A surface that mixes oily side chains with charged ones poses a chemical problem. Covering the oily groups releases water favorably, but covering a charge is costly unless a polar partner replaces the water it loses. A binder must manage both within one shape. Here the target is an ACB domain-containing protein from the leotiomyceta fungi, and the binder is a nanobody.

Target sequence: MPVPKTPEFEAAVVASRKLVSKPSDDELLEMYALFKQGTQDPPFEEAPKPGTFDFKGKYKHSSWKKLVDEGLSPEDAQIKYVELIEKLKEKYGYDEGKEPEQVGGK

Starting nanobody: DVQLQASGGGSVQAGGSLRLSCVASQNIDDFIFMGWYRQVPGSQRERVALIIDDWPEYAGSVEGRFTISRDNAKNSIYLQMNNLKPEDSAVYYCRARDSREYWGQGTQVTVSS

Predicted structure:
């Protein structure tokens, strides 16, 4: 059963799209893992598993599996996602007023 | 060696739609993620959208207008671009990541006002 998104989590998802600079690949994987654990759609055990020599799947799988092995609840994963996005806003800059046409693009 | 072939660019009027395609030379499940980036002359390349498995992420400027998708059977990702605006004009690049980084050639999108 999918986990409901808190208002804070939904706002963080929107904010992640307004970063001024691009997050690193590792930061994107961290965002991915927290999002998947926080929403459970699907749960980790129902998600496709990588093959033995699948470095890509192994990389993504181990990031998410780490959270599962730590016993991170979906609710706490959503909180950690919000915290991560706040750190990324500080690190990379954030354009809270960014709209395609209305704010910047006249 | 990994090759990415981007296509689907062109010229459209503002409000129009285009669909970009990127075909990989290998199974796209082997990549950590794939995505679309764009660049206007004189600017740095910016992320437009990326997809990790079935988890999409979009730049705020395209949220609600663009949709990234993937078709594993065709080793492809797509970018459906709706309600195009002149500021969406750019060269669009496909990117894939595993232990290494791969870029396709660009495809030009031009949106006339």
């Amino acid at each position: 059963m999918p986990v409901p998104k808190t208002p804070e989590f939904e706002a963080a998802v929107v904010a992640s799209r307004k970063l001024v600079s691009k997050p690193s690949d590792d930061e994107l994987l961290e965002m991915y893992a927290l999002f998947k654990q926080g929403t459970q759609d699907p749960p980790f055990e129902e998600a496709p598993k990588p093959g033995t020599f699948d470095f890509k799947g192994k990389y993504k799988h181990s990031s998410w599996k780490k959270l599962v092995d730590e016993g991170l609840s979906p609710e706490d994963a959503q909180i950690k996602y919000v915290e991560l996005i706040e750190k990324l806003k500080e690190k990379y800059g954030y354009d809270e007023g960014k709209e395609p046409e209305q704010v910047g693009g006249k | 060696d990994v090759q990415l072939q981007a296509s689907g660019g062109g010229s459209v009027q503002a409000g129009g739609s285009l669909r970009l395609s990127c075909v990989a030379s290998q199974n796209i499940d082997d990549f950590i993620f794939m995505g679309w980036y764009r660049q206007v002359p004189g600017s740095q390349r910016e992320r437009v959208a990326l997809i990790i498995d079935d988890w999409p992420e979009y730049a705020g400027s395209v949220e609600g207008r663009f949709t990234i998708s993937r078709d594993n059977a065709k080793n492809s990702i797509y970018l459906q671009m709706n309600n195009l605006k002149p500021e969406d004009s750019a060269v669009y690049y496909c990117r894939a990541r595993d232990s290494r980084e791969y870029w396709g050639q660009g495809t030009q999108v031009t949106v006339s006002s």

All structures and binding effects below are predicted by computer, not measured at the bench. Residues are numbered consecutively along each chain, without an antibody numbering scheme, and CDR1 to CDR3 are the nanobody's variable loops. Each mutant is built on and compared with the baseline, the best design so far. The first baseline is the starting nanobody, which cannot be placed on the target with confidence.

## Positions 52 and 55

Does the mutant with Ile52Leu and Trp55Phe, both in CDR2, improve predicted binding? No, it is a regression. One change moves a branch point and the other shrinks an aromatic ring system. Neither design has a reliable placement, so contacts cannot explain the result. The start remains the baseline.

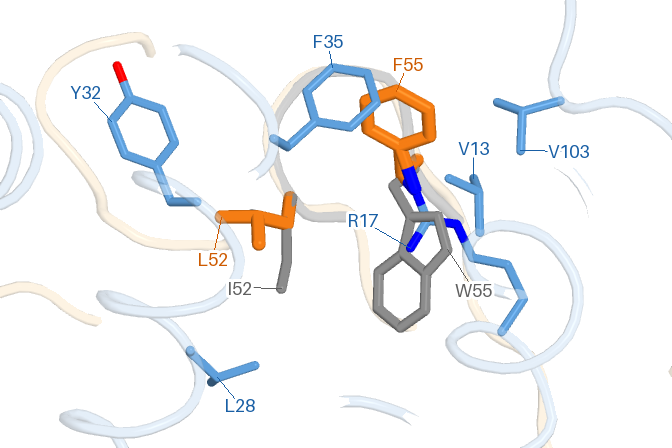
Ile52Leu and Trp55Phe near target Leu28, Tyr32 and Phe35, with the old binder overlaid on the new pose; in the close-ups, old side chains are gray, new ones orange and target residues blue. Here and below, any dashes link polar atoms that lie close in one sampled model; the text goes by what most predictions agree on, which may be fewer bonds.

## Positions 50 and 95

Do Leu50Ile in CDR2 and Arg95Gly in CDR3 leave predicted binding intact? No, they impair it. The pair reshapes a hydrophobic side chain and removes a positive one. The placement is still uncertain, leaving no contacts to compare, and both changes are dropped.

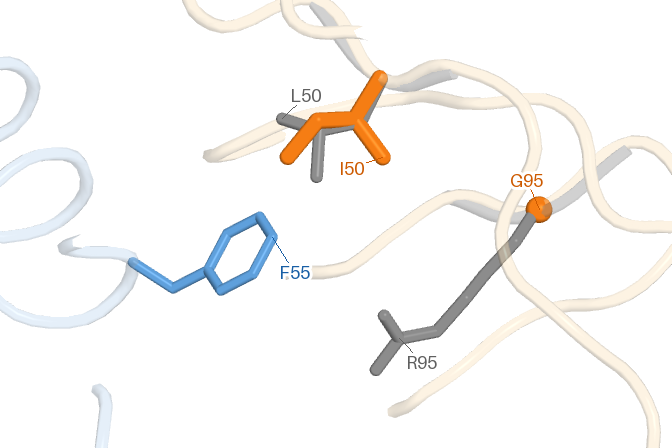
Leu50Ile and Arg95Gly with target Phe55, the old binder overlaid on the new pose.

## Positions 29 and 57

In which direction do Asp29Trp in CDR1 and Glu57His in CDR2 push predicted binding? Upward. A credible pose now appears, with binder Trp29 against target Pro50 and binder His57 against target Leu28. Replacing two acids with rings plausibly suits these nonpolar partners, though the credit cannot be divided. This mutant becomes the baseline.

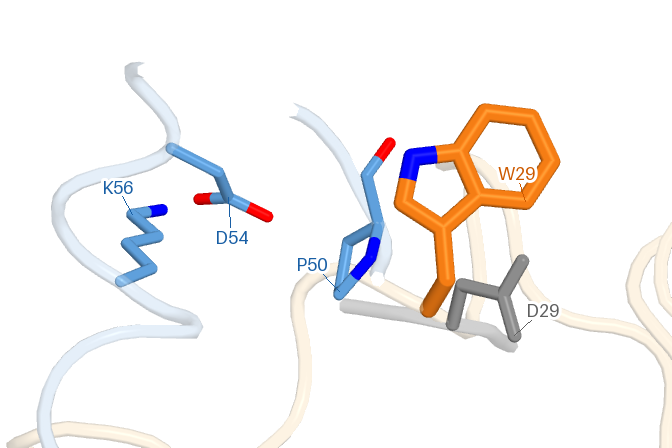
Asp29Trp with target Pro50, Asp54 and Lys56.

## Positions 50 and 95 again

Do Leu50Thr and Arg95Tyr damage predicted binding? They do, severely. In the baseline, binder Leu50 rests against target Leu28, and binder Arg95 forms a salt bridge with target Asp25. Threonine offers less oily surface and tyrosine has no positive charge, so either could explain why the mutant has no dependable pose. The baseline stands.

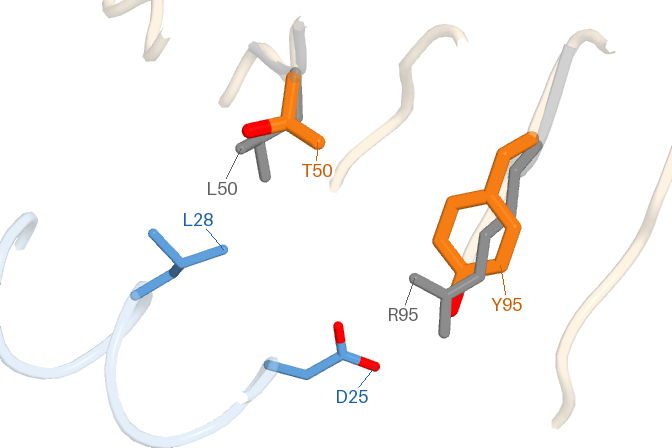
Leu50Thr and Arg95Tyr overlaid on the baseline pose, with target Asp25 and Leu28.

## Positions 52 and 59

With Ile52Glu and Ala59Leu in CDR2, is the nanobody expected to hold on as well as before? No, far less well. Binder Ile52 lies against target Leu29 and Tyr32, while binder Ala59 only grazes target Lys22. The mutant cannot be placed reliably. Putting an acid into a hydrophobic contact is the likelier cause, though not tested alone. Neither change is kept.

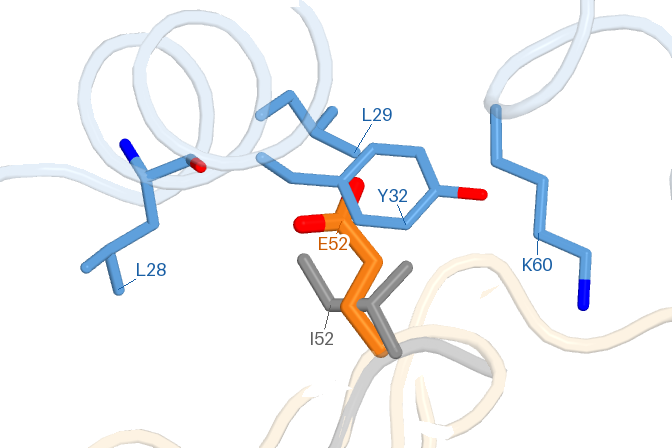
Ile52Glu overlaid on the baseline pose, with target Leu28, Leu29 and Tyr32.

## Positions 95 and 97

Gain, loss or no change from Arg95Lys and Arg97Glu in CDR3? A large predicted loss. Both binder arginines form salt bridges with target Asp25 in the baseline, and the mutant has no trustworthy pose. Lysine keeps the charge but lacks arginine's broad hydrogen-bonding tip, while glutamate would be expected to repel the aspartate. The pair is discarded.

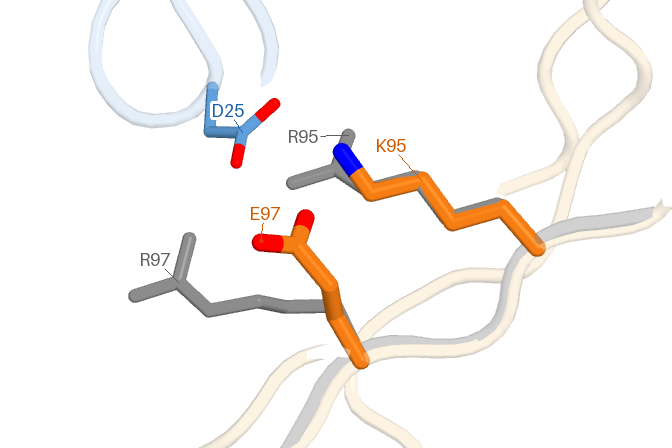
Arg95Lys and Arg97Glu overlaid on the baseline pose, with target Asp25.

## Positions 59 and 97

Do Ala59Glu and Arg97Lys represent an improvement in predicted binding? Yes, an improvement. Binder Glu59 reaches along target Lys22, which alanine only brushed. No salt bridge is seen there, although the opposite charges may help. Binder Lys97 makes only faint contact with target Asp25, so the pair advances despite giving up the arginine's salt bridge. Both changes enter the baseline.

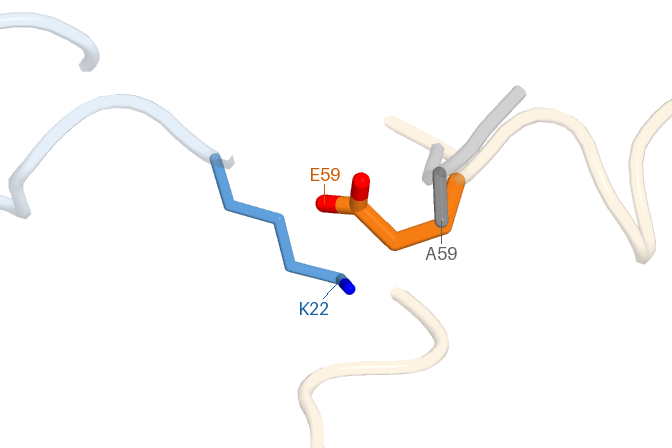
Ala59Glu with target Lys22.

## Positions 33 and 58

Do Phe33Leu in CDR1 and Tyr58Leu in CDR2 leave predicted binding intact? Yes, and they improve it. Binder Leu33 sits against target Asp25, as phenylalanine did. Binder Leu58 just reaches target Arg17, where tyrosine had no lasting contact. Binder Lys97 also gains a salt bridge with target Asp25, perhaps because the smaller neighbor at 33 leaves it room. Both changes are carried forward.

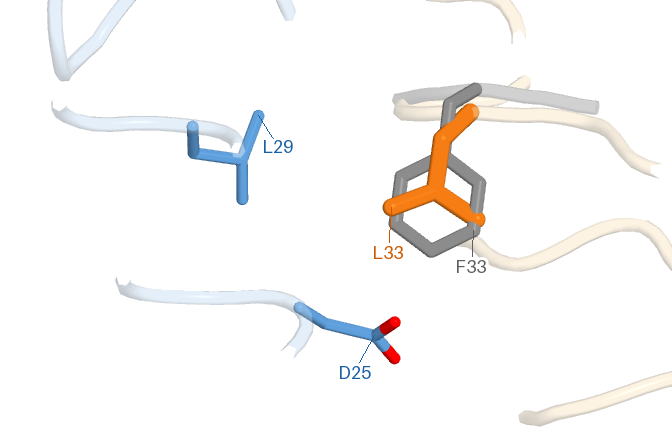
Phe33Leu with target Asp25 and Leu29.

## Positions 28 and 33

Which way do Ile28Val and Leu33Asn, both in CDR1, push predicted binding? Sharply downward. Binder position 28 makes no consistent target contact with either side chain. Binder Asn33 loses leucine's contact with target Asp25, the pose shifts, and binder Lys97 loses its salt bridge to that aspartate. This suggests that position 33 needs nonpolar bulk, even beside a charge. The baseline is retained.

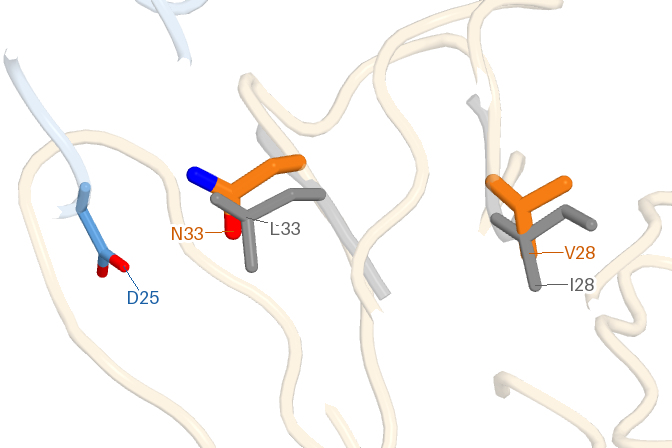
Ile28Val and Leu33Asn with target Asp25.

## Positions 50 and 55

Do Leu50Asn and Trp55Val harm predicted binding? They do, and badly. In the baseline, binder Trp55 spreads across target Leu28, Met31, Tyr32 and Phe35, and binder Leu50 also meets target Leu28. Valine is probably too small to cover that patch, and asparagine too polar to suit its edge. No convincing pose survives, and neither change is adopted.

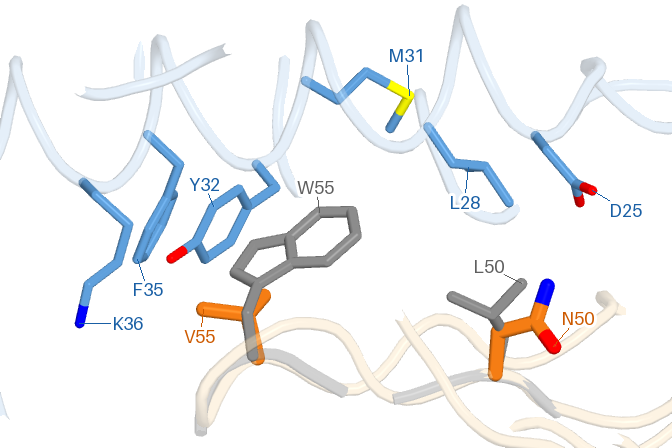
Leu50Asn and Trp55Val overlaid on the baseline pose, with target Leu28, Met31, Tyr32 and Phe35.

## Positions 29 and 30

With Trp29Leu and Asp30Leu in CDR1, does the modelled nanobody still hold on as well? Yes, and even better. Binder Trp29 touched target Pro48 and Lys60, with a backbone hydrogen bond to the latter. Binder Leu29 instead lines target Pro48, Lys49 and Pro50, and that bond moves to target Lys58. Binder Leu30 meets target Pro50 and Asp54, where the aspartate had no stable partner.

The pose shifts: binder Leu33 adds a contact with target Leu29, while binder Arg47 leaves target Lys22 and Leu28. Two leucines seem to suit this proline-rich loop, and removing an acid near target Asp54 may help. This is the new baseline.

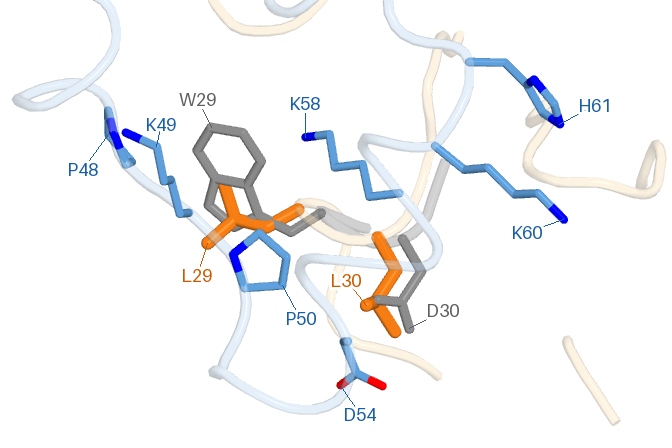
Trp29Leu and Asp30Leu with target Pro48, Lys49, Pro50, Asp54 and Lys58.

## Positions 33 and 54

Gain, loss or no change from Leu33Tyr in CDR1 and Asp54Ser in CDR2? A heavy predicted loss. Binder Tyr33 keeps leucine's contacts with target Asp25 and Leu29, but binder Ser54 forfeits the aspartate's salt bridge to target Lys36. Binder Ile52 also slips off target Leu28. The missing charge pair is a likely cause, and the larger ring may contribute. The baseline stays.

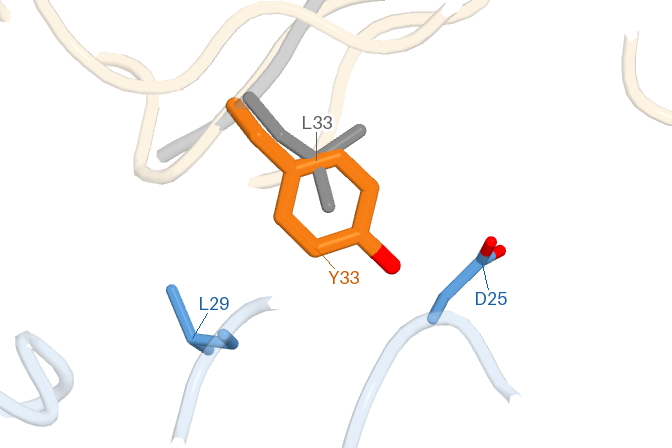
Leu33Tyr with target Asp25 and Leu29.

## Positions 33 and 52

Are Leu33Trp and Ile52Pro an improvement in predicted binding? No, a major regression. Binder Leu33 normally touches target Asp25 and Leu29, and binder Ile52 nestles among target Leu28, Leu29 and Tyr32. The mutant cannot be positioned with confidence. Tryptophan may crowd the interface, while proline shortens the side chain and constrains the backbone. Both are set aside.

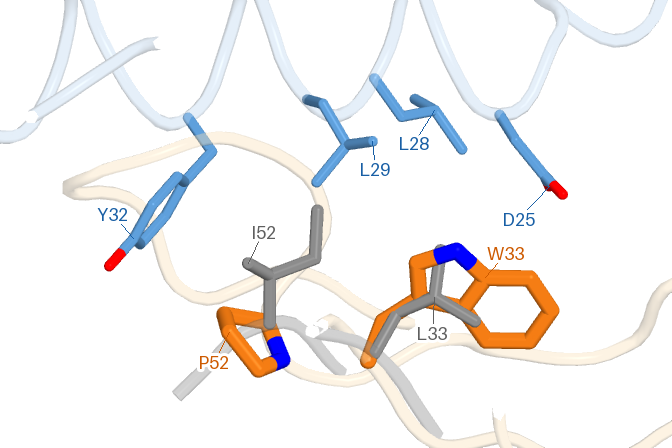
Leu33Trp and Ile52Pro overlaid on the baseline pose, with target Asp25, Leu28, Leu29 and Tyr32.

## Positions 52 and 95

Do Ile52Arg and Arg95Phe leave predicted binding intact? No, they greatly impair it. Binder position 52 brings a charge to target Leu28, Leu29 and Tyr32, while binder position 95 loses the charge that paired with target Asp25. Each site appears to receive the chemistry that suits the other, and no reliable pose remains. The baseline is unchanged.

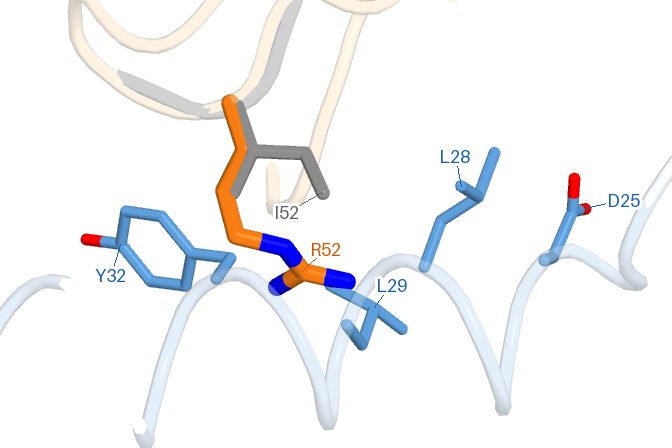
Ile52Arg overlaid on the baseline pose, with target Leu28, Leu29 and Tyr32.

## Positions 31 and 52

In which direction do Phe31Glu in CDR1 and Ile52Val move predicted binding? Steeply downward. Binder Phe31 only skimmed target Lys58, whereas Glu31 meets target Tyr32 and hydrogen-bonds to target Ser62. Binder Val52 keeps target Tyr32 but loses both target leucines.

The pose shifts, and new salt bridges join binder Asp53 to target Lys36 and binder Glu63 to target Lys22. However, binder Leu29 leaves target Pro48, and binder Leu30 leaves target Pro50 and Asp54. The added polar contacts apparently do not repay the lost packing, and the mutant is dropped.

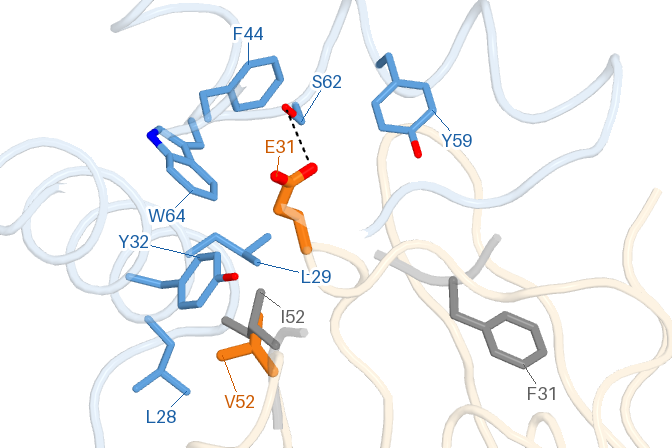
Phe31Glu and Ile52Val with target Leu28, Leu29, Tyr32 and Ser62.

## Positions 52 and 59 again

Do Ile52Val and Glu59Ala damage predicted binding? They do; it suffers. Binder Val52, one carbon short of isoleucine, keeps target Leu29 and Tyr32 but misses target Leu28. Binder Ala59 hardly reaches target Lys22, although binder Arg47 now leans against that lysine. Both shortened side chains give up contact, so either may be responsible. The baseline holds.

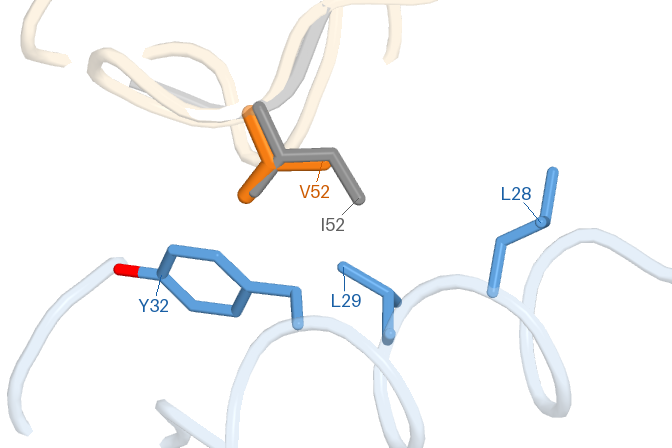
Ile52Val with target Leu28, Leu29 and Tyr32.

## Positions 30 and 50

With Leu30Ile and Leu50Met, is the nanobody predicted to hold on as well as before? No, less well. Binder Ile30 keeps target Pro50 but loses target Asp54, and binder Met50 meets target Leu28 just as leucine did. Both remain hydrophobic, so side-chain shape or flexibility probably matters too. Neither change is kept.

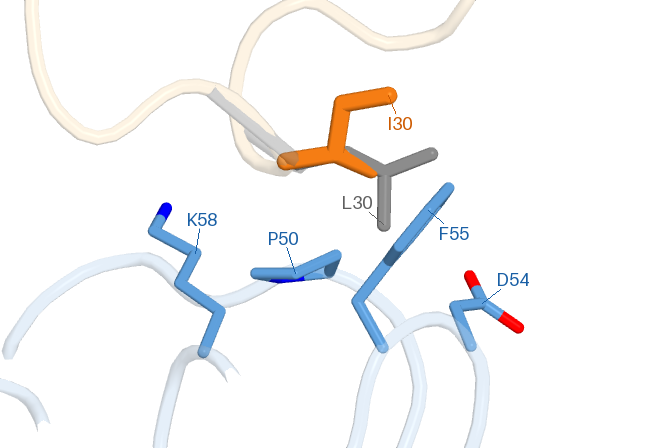
Leu30Ile with target Pro50, Asp54, Phe55 and Lys58.

## The resulting design

The best design is the baseline reached with Trp29Leu and Asp30Leu. Relative to the start, it carries Asp29Leu, Asp30Leu, Phe33Leu, Glu57His, Tyr58Leu, Ala59Glu and Arg97Lys. Its predicted binding is far better, and its interface is modelled with confidence.

Final nanobody: DVQLQASGGGSVQAGGSLRLSCVASQNILLFILMGWYRQVPGSQRERVALIIDDWPHLEGSVEGRFTISRDNAKNSIYLQMNNLKPEDSAVYYCRAKDSREYWGQGTQVTVSS

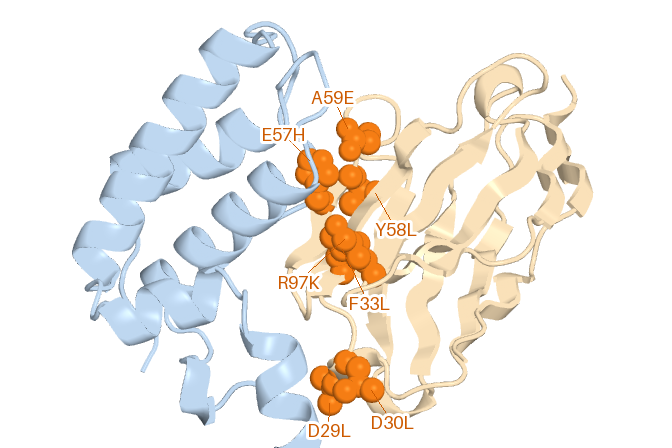
The whole final complex, with the target pale blue, the binder pale orange and side chains that differ from the start as orange spheres.

## What this target asks of a binder

The predictions favor close-fitting cover for the target's helical patch of Leu28, Leu29, Met31, Tyr32 and Phe35. Binder Trp55 supplies a broad ring, supported by Ile52, Leu50, His57 and a compact, nonpolar Leu33. They also favor leucines at binder positions 29 and 30, against the target loop from Pro48 to Pro50.

Around this core, the models favor complementary charges. Binder Arg95 and framework Arg47 pair with target Asp25. Binder Asp53 pairs with target Lys58 and hydrogen-bonds to target Tyr32, while binder Asp54 pairs with target Lys36. The binder's framework Glu46 and Glu63 bridge to target Lys22 and Arg17 respectively, with binder Glu59 also alongside that lysine. One like-charge pairing remains, binder Arg70 near target Lys58.

On the binder, the predictions discourage charge, proline or a shorter side chain at 52, polar residues at 50, large rings or asparagine at 33, shrinking Trp55, and replacing Arg95 or Asp54. Even conservative swaps at 30, 50 and 52 appear only in mutants predicted to bind less well. Because every mutant carries two changes, these preferences are inferences from pairs and their contacts.